Shaping a nanobody against NapD

NapD is a small bacterial chaperone that assists the maturation of periplasmic nitrate reductase. The site considered here is a face of its β-strands and the adjoining loops, and the binder is a 124-residue nanobody.

Target sequence: MAIAGLLVHTLEEHLEDVEKQIKGMPEMTTYGKHQDQYVVVVAEAPSDQMEERVDHIKELEGVLTIYTTYVTIEDEI

Starting nanobody: QVQLQESGGGLVQAGGSLRLSCAASGRTKIIKAMGWFRQAPGKEREFVAAIEWRSGNTYDADSVKGRFAISRDNAKNTVYLQMNSLKPEDTAVYYCAAGLFDPYIDAADLYIYWGQGTQVTVSS

Structure prediction before any mutation:
Amino acid sequence: MAIAGLLVHTLEEHLEDVEKQIKGMPEMTTYGKHQDQYVVVVAEAPSDQMEERVDHIKELEGVLTIYTTYVTIEDEI
Amino acid sequence: QVQLQESGGGLVQAGGSLRLSCAASGRTKIIKAMGWFRQAPGKEREFVAAIEWRSGNTYDADSVKGRFAISRDNAKNTVYLQMNSLKPEDTAVYYCAAGLFDPYIDAADLYIYWGQGTQVTVSS
């Protein structure tokens, strides 16, 4: 399993809707909003699936870009 | 998951010193930044100091500049807040926090993991 921090940059009018949709994704945990234009997210997924999971968020209406930090957990086997 | 445990709070006279500690456990390799925030009764949570994990760069709020210093012990996954020349205005609950982002290191809403807080009381 890998862990990534995500700052999901949205159009202001889509911020709440994007946060709600991300909360519905099992691999994602939301930790609030930043500056009324970012959703703060932690993603936990298999290392070989992480990019695909993040790409699903990029497809949501109103998502402009995602700042991603990729981290692999050493106890992943 | 990361767990944070603060220690070192207490009662101290104005002009005195305290050293706060925050020990991180669990998945600590994911941490990009650690910091200290404080909250006095009836006030909003305030940034105090932070350290970027990889670079070791430190940042401190103007209100504590020259009086407080954040540092880390790489071997123990622990950060410290050295608090000197304490004033009654420094009275607050001090929270340790850890995040996965190194930009915006003074923004509380970008810290993911939080300790339970330790009380610091500065008497005049």
């Amino acid at each position: 399993m890998a862990i990534a921090g995500l700052l999901v940059h949205t159009l202001e009018e889509h911020l709440e809707d994007v946060e709600k949709q991300i909360k519905g994704m099992p691999e994602m945990t939301t930790y609030g909003k930043h500056q009324d234009q970012y959703v703060v997210v932690v993603a936990e997924a298999p290392s070989d699936q992480m990019e695909e999971r993040v790409d699903h968020i990029k497809e949501l209406e109103g998502v402009l870009t995602i700042y991603t930090t990729y981290v692999t957990i050493e106890d992943e086997i | 998951q990361v767990q944070l445990q603060e220690s070192g709070g207490g009662l101290v006279q104005a002009g005195g010193s305290l050293r706060l500690s925050c020990a991180a456990s669990g998945r600590t390799k994911i941490i990009k930044a650690m910091g200290w925030f404080r909250q006095a009764p009836g006030k909003e949570r305030e940034f105090v100091a932070a350290i970027e994990w990889r670079s070791g760069n430190t940042y401190d709020a103007d209100s504590v500049k020259g009086r407080f210093a954040i540092s880390r012990d790489n071997a123990k996954n622990t950060v410290y807040l050295q608090m000197n020349s304490l004033k009654p205005e420094d009275t607050a609950v001090y929270y340790c926090a850890a995040g996965l982002f190194d930009p915006y290191i003074d923004a509380a809403d970008l810290y993911i993991y939080w300790g339970q807080g330790t009380q610091v009381t500065v008497s005049s």

All structures and outcomes here are computed, with no affinity measurements behind them. Numbering runs sequentially along each chain and follows no antibody scheme.

At the start, the nanobody's CDR3 loop lies across the strands. In its CDR1, R27 forms a salt bridge with target E44, and I30 rests on target I3 and V71. Each variant is built from and compared with the working design, the best one so far.

The first swap is Y104F, which removes the hydroxyl from a CDR3 tyrosine that only grazes target H34. Predicted binding is about the same. The phenylalanine makes no steady contact, suggesting that this position contributes little in the starting pose. The tyrosine stays.

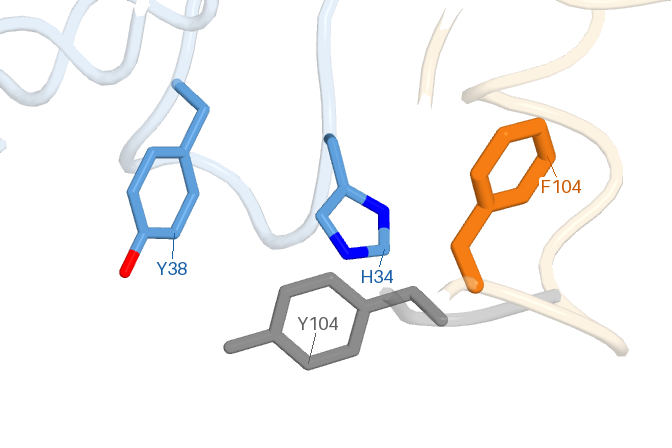
Y104F near target H34 and Y38, with the old side chain gray, the new one orange and target residues blue. Dashes in these pictures mark polar contacts in a single prediction; only those that persist from model to model count as bonds in the text.

I112R replaces a CDR3 isoleucine that lies against target Y31 and V42. The variant is a poorer predicted binder, with no reliable pose. A long, charged side chain probably suits this hydrophobic patch badly, so I112 remains.

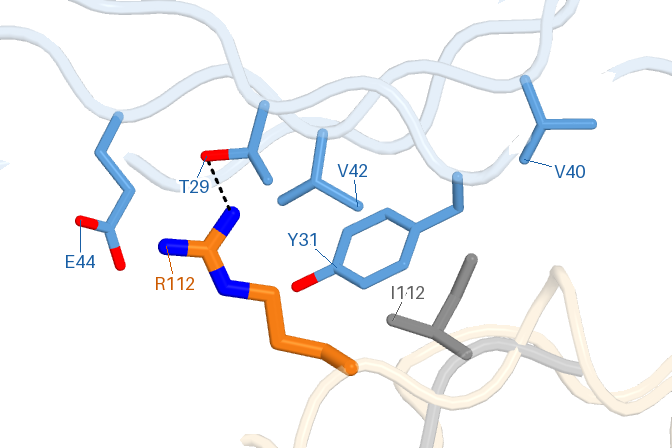
I112R with target Y31, V40, V42 and E44.

F101V shrinks the CDR3 ring that covers target G5, L6, L7, V40 and Y67. The result is a poorer predicted binder whose placement is uncertain. Glycine has no side chain and leaves room on the strand, which valine is presumably too short to fill. The swap is dropped.

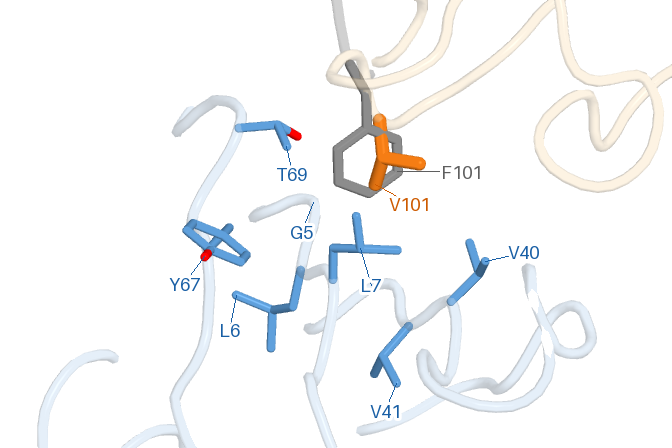
F101V with target G5, L6, L7, V40 and Y67.

L110K alters a CDR3 leucine nestled against target L7 and H34. This too is a poorer predicted binder, lacking a dependable pose. Burying a charge beside L7 may be costly, and the leucine is retained.

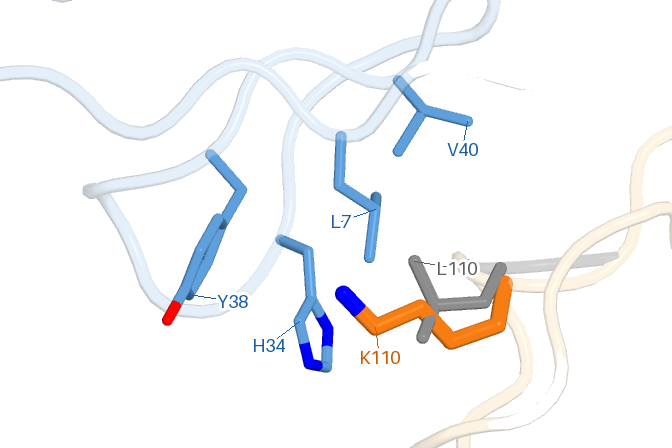
L110K, laid onto the earlier design's pose, with target L7, H34, Y38 and V40.

Binder L100, in CDR3, sits over target G5 and makes a backbone hydrogen bond to target T69. Swapping it for tyrosine, L100Y, gives a poorer predicted binder with no convincing placement. The bulkier ring may keep the backbones from meeting, so L100 stays.

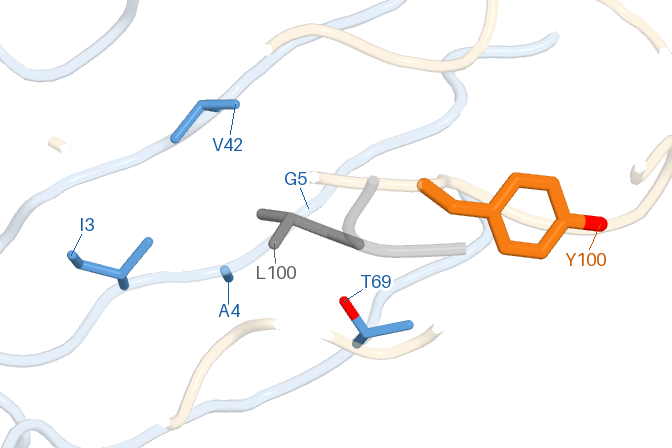
L100Y, laid onto the earlier design's pose, with target I3, G5, V42 and T69.

F101N puts a small amide in place of the ring spanning target G5, L6, L7, V40 and Y67. The variant is a poorer predicted binder and is set aside. Its pose is unresolved, but as with valine, lost hydrophobic coverage is a likely cause.

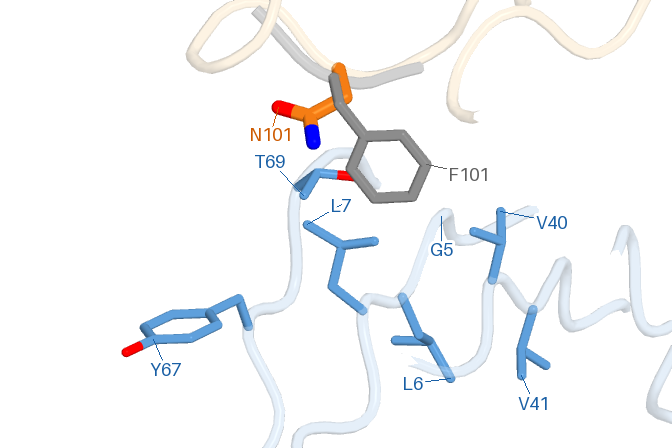
F101N with target G5, L6, L7, V40 and Y67.

P103M exchanges a CDR3 proline that leans on target Y67. It makes a better predicted binder and becomes the working design. Methionine keeps that contact and reaches target L7. Meanwhile, binder D102 gains a hydrogen bond to target Y67, and binder Y104 settles against target H34 and hydrogen-bonds to target Y38. Losing proline's rigidity may let this whole stretch fit more closely.

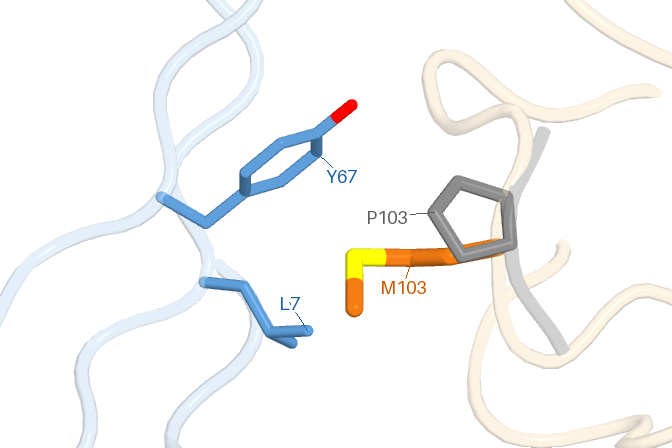
P103M with target L7 and Y67.

Two CDR3 aspartates change together in D102I and D109W. The first hydrogen-bonds to target Y67, while the second touches and hydrogen-bonds to target H34. The pair yields a poorer predicted binder and is not kept. W109 spreads over target L7, H34, Y38 and V40 and still bonds to H34, but I102 finds no steady partner, and binder Y104 loses its hold on H34 and Y38. The tryptophan may crowd out the tyrosine, though neither swap can be blamed alone.

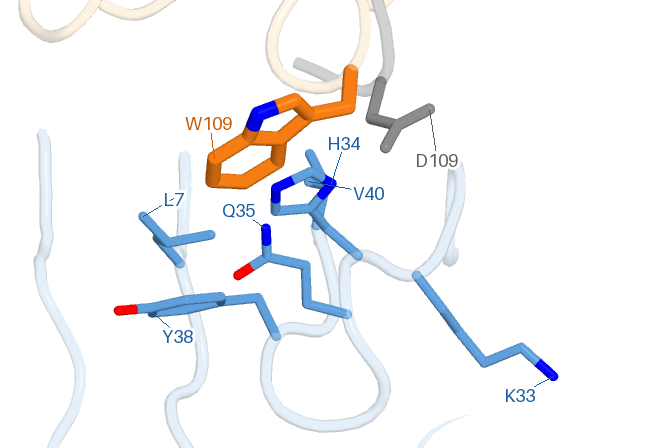
D109W with target L7, H34, Y38 and V40.

A107S adds a hydroxyl to a CDR3 alanine that just brushes target H34. The outcome is a better predicted binder, and the serine is carried forward. It hydrogen-bonds to H34, whose ring nitrogens can donate or accept such bonds. The gain plausibly comes from adding a polar partner with little extra bulk.

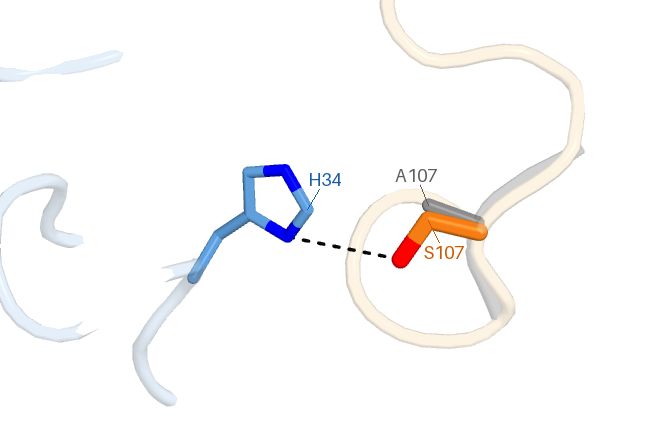
A107S with target H34.

S107R and L110P together replace that serine, bonded to target H34, and the leucine against target L7 and H34. This is a far poorer predicted binder, without a trustworthy pose. Arginine may be too large and proline may distort the loop, but their effects cannot be separated. Both are discarded.

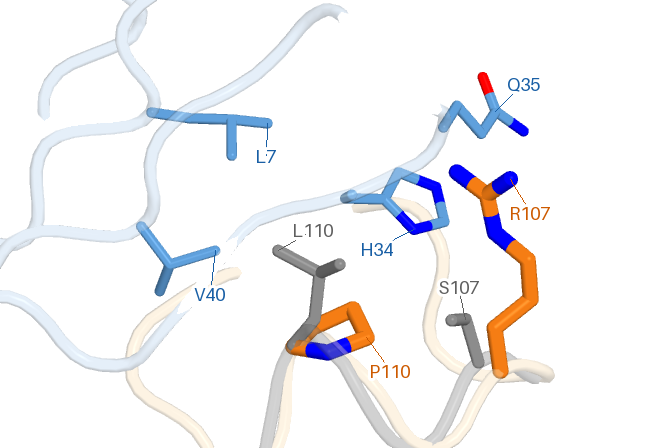
L110P and S107R, laid onto the earlier design's pose, with target L7, H34, Q35 and V40.

F101W enlarges the ring lying on target G5, L6, L7, V40 and Y67. The variant is a poorer predicted binder and is passed over. Tryptophan keeps the other contacts but leaves Y67, and binder D102 loses its hydrogen bond to that tyrosine. In this setting, the larger ring seems to shift the loop.

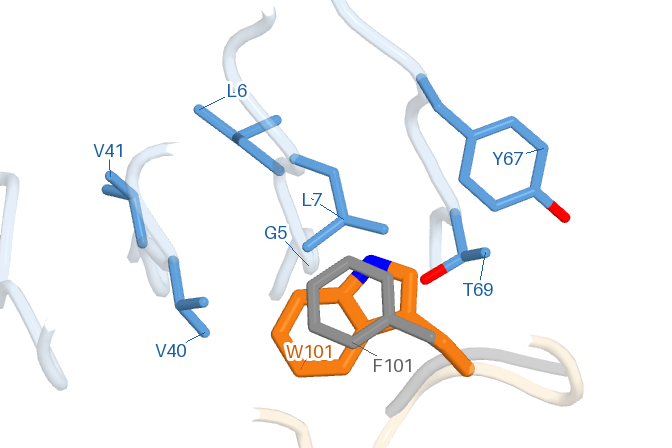
F101W with target G5, L6, L7, V40 and Y67.

The next variant pairs F101W, at that same patch, with K32I, which replaces a CDR1 lysine that only skims target T69 and V71. Together they give a better predicted binder, and both enter the working design. I32 lies firmly against T69 and V71. W101 retains the phenylalanine's contacts, adds target V42 and hydrogen-bonds to the backbone of target L6. In CDR2, R54 gains a bond to the backbone of target Y70, while binder R27 leaves target I73.

Only K32I separates this variant from the preceding one, so its hydrophobic contact may help seat the tryptophan. Whether K32I would do as well with phenylalanine at 101 is untested.

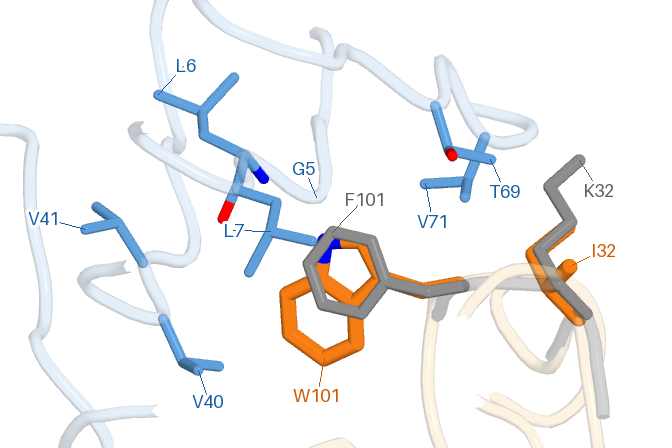
F101W and K32I with target G5, L6, L7, V40, T69 and V71.

L110Y brings a tyrosine to the leucine's place against target L7 and H34. A far poorer predicted binder results, and no pose can be assigned with confidence. The space may be too tight for the ring, so leucine stays.

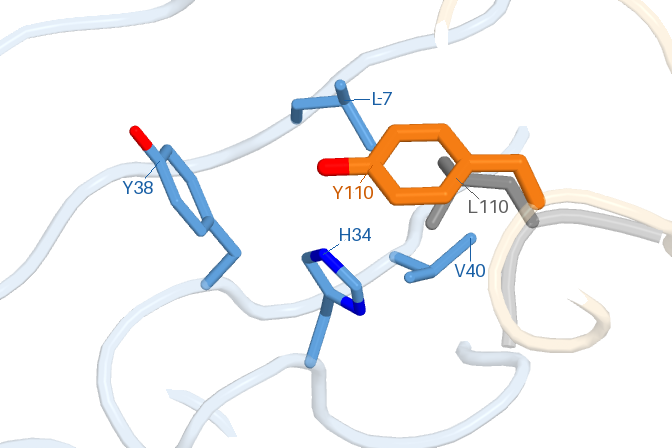
L110Y with target L7, H34, Y38 and V40.

L110F tries a ring without the hydroxyl against the same target residues, L7 and H34. It is also a far poorer predicted binder and is dropped. Phenylalanine still touches both, but binder W101 loses its bond to target L6, and binder Y104 parts from target Y38. Hydrophobicity alone appears insufficient here, as leucine's shape probably lets its neighbors sit properly.

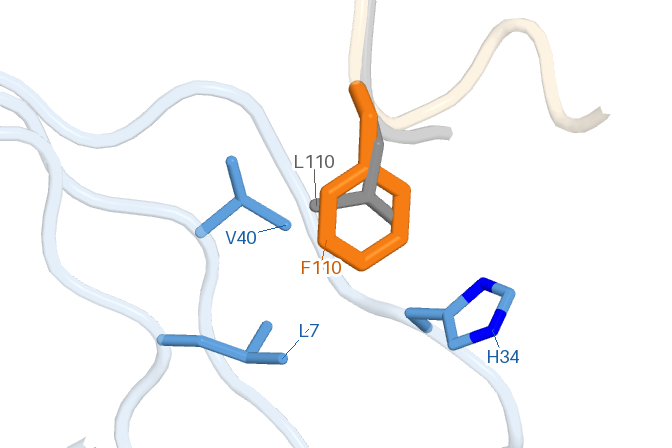
L110F with target L7, H34 and V40.

D109Q lengthens and neutralizes the aspartate that touches and hydrogen-bonds to target H34. The variant is a far poorer predicted binder, so D109 remains. Glutamine makes only glancing contacts, binder S107 loses its bond to H34, and binder W101 loses both its L6 bond and its contact with target V42. The short carboxylate may help position the whole loop.

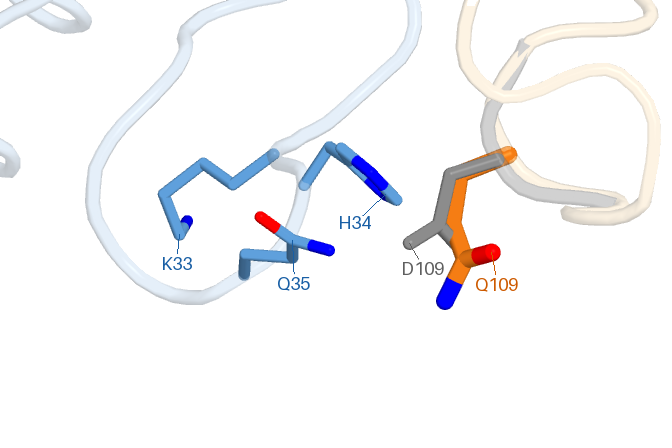
D109Q with target K33, H34 and Q35.

I30V trims a carbon from the CDR1 isoleucine on target I3 and V71. The variant is neither a better nor a poorer predicted binder to any clear degree. Valine reaches both partners, which suggests the extra carbon is dispensable. The working design keeps isoleucine.

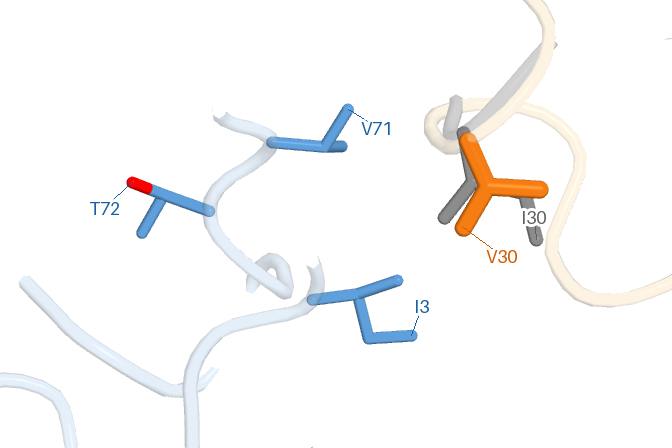
I30V with target I3, V71 and T72.

Y104R replaces a tyrosine that by now lies against target L7, H34 and Y38 and hydrogen-bonds to Y38. It produces a far poorer predicted binder and is left behind. Arginine bonds to H34 and Y38 but misses L7. Binder R54 and W101 lose their bonds to the target backbone, and W101 leaves target V42. New local hydrogen bonds apparently cannot make up for the ring's fit.

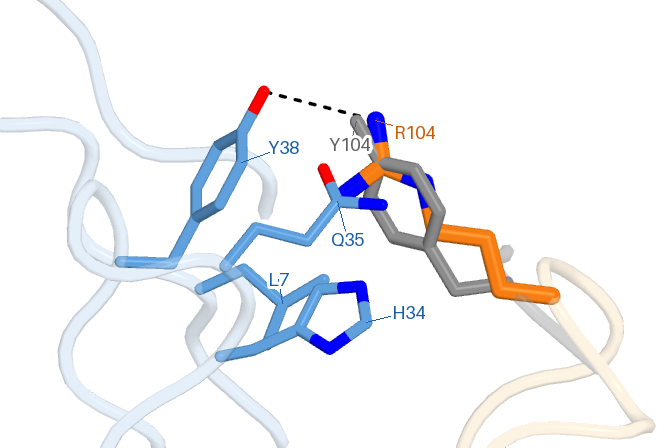
Y104R with target L7, H34, Q35 and Y38.

M103I changes the methionine resting on target L7 and Y67. This is a better predicted binder, and the swap is kept. Isoleucine touches the same residues, so the contacts do not explain the gain, although a branched, less flexible side chain may cost less to hold in place.

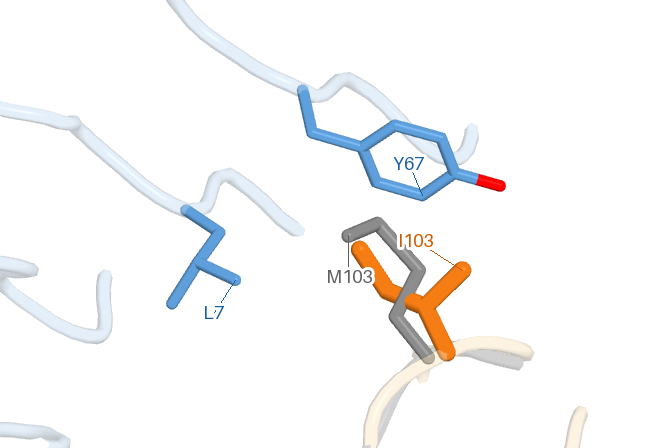
M103I with target L7 and Y67.

This variant is the best overall. Carrying K32I, F101W, P103I and A107S, it is a far better predicted binder than the starting nanobody, and its interface is modelled with confidence.

Final nanobody: QVQLQESGGGLVQAGGSLRLSCAASGRTKIIIAMGWFRQAPGKEREFVAAIEWRSGNTYDADSVKGRFAISRDNAKNTVYLQMNSLKPEDTAVYYCAAGLWDIYIDSADLYIYWGQGTQVTVSS

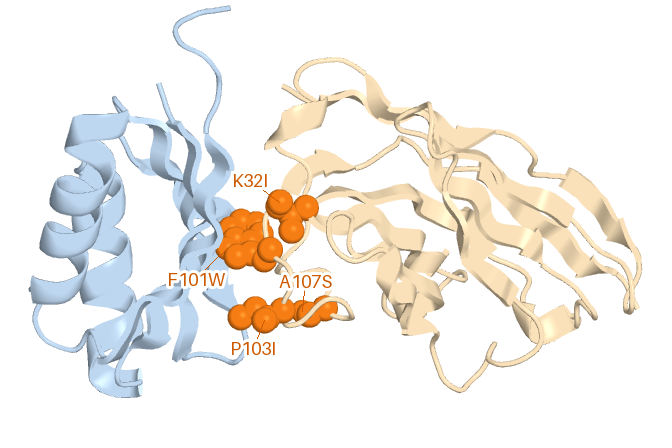
The whole final complex, with the target pale blue, the binder pale orange and side chains that differ from the start as orange spheres.

Against NapD, the predictions favor closely fitted hydrophobic side chains across the strands. Binder position 101 needs a large aromatic over target G5, L6 and V40, with tryptophan favored only alongside I32, which covers target T69 and V71. Leucine suits binder position 100, with its backbone bonded to target T69, and position 110, against target L7 and H34. Isoleucine suits position 103, on target L7 and Y67, and position 112, on target Y31. Position 30 accepts isoleucine or valine.

Around this core, the favored design places binder S107 and D109 at target H34, and binder Y104 against target Y38. Binder D102 bonds to target Y67, R54 to the backbone of target Y70, and R27 to target E44, though these three are never varied singly. The predictions argue against small side chains at binder position 101, rings at 100 or 110, glutamine at 109, and long positive side chains at 104, 110 or 112.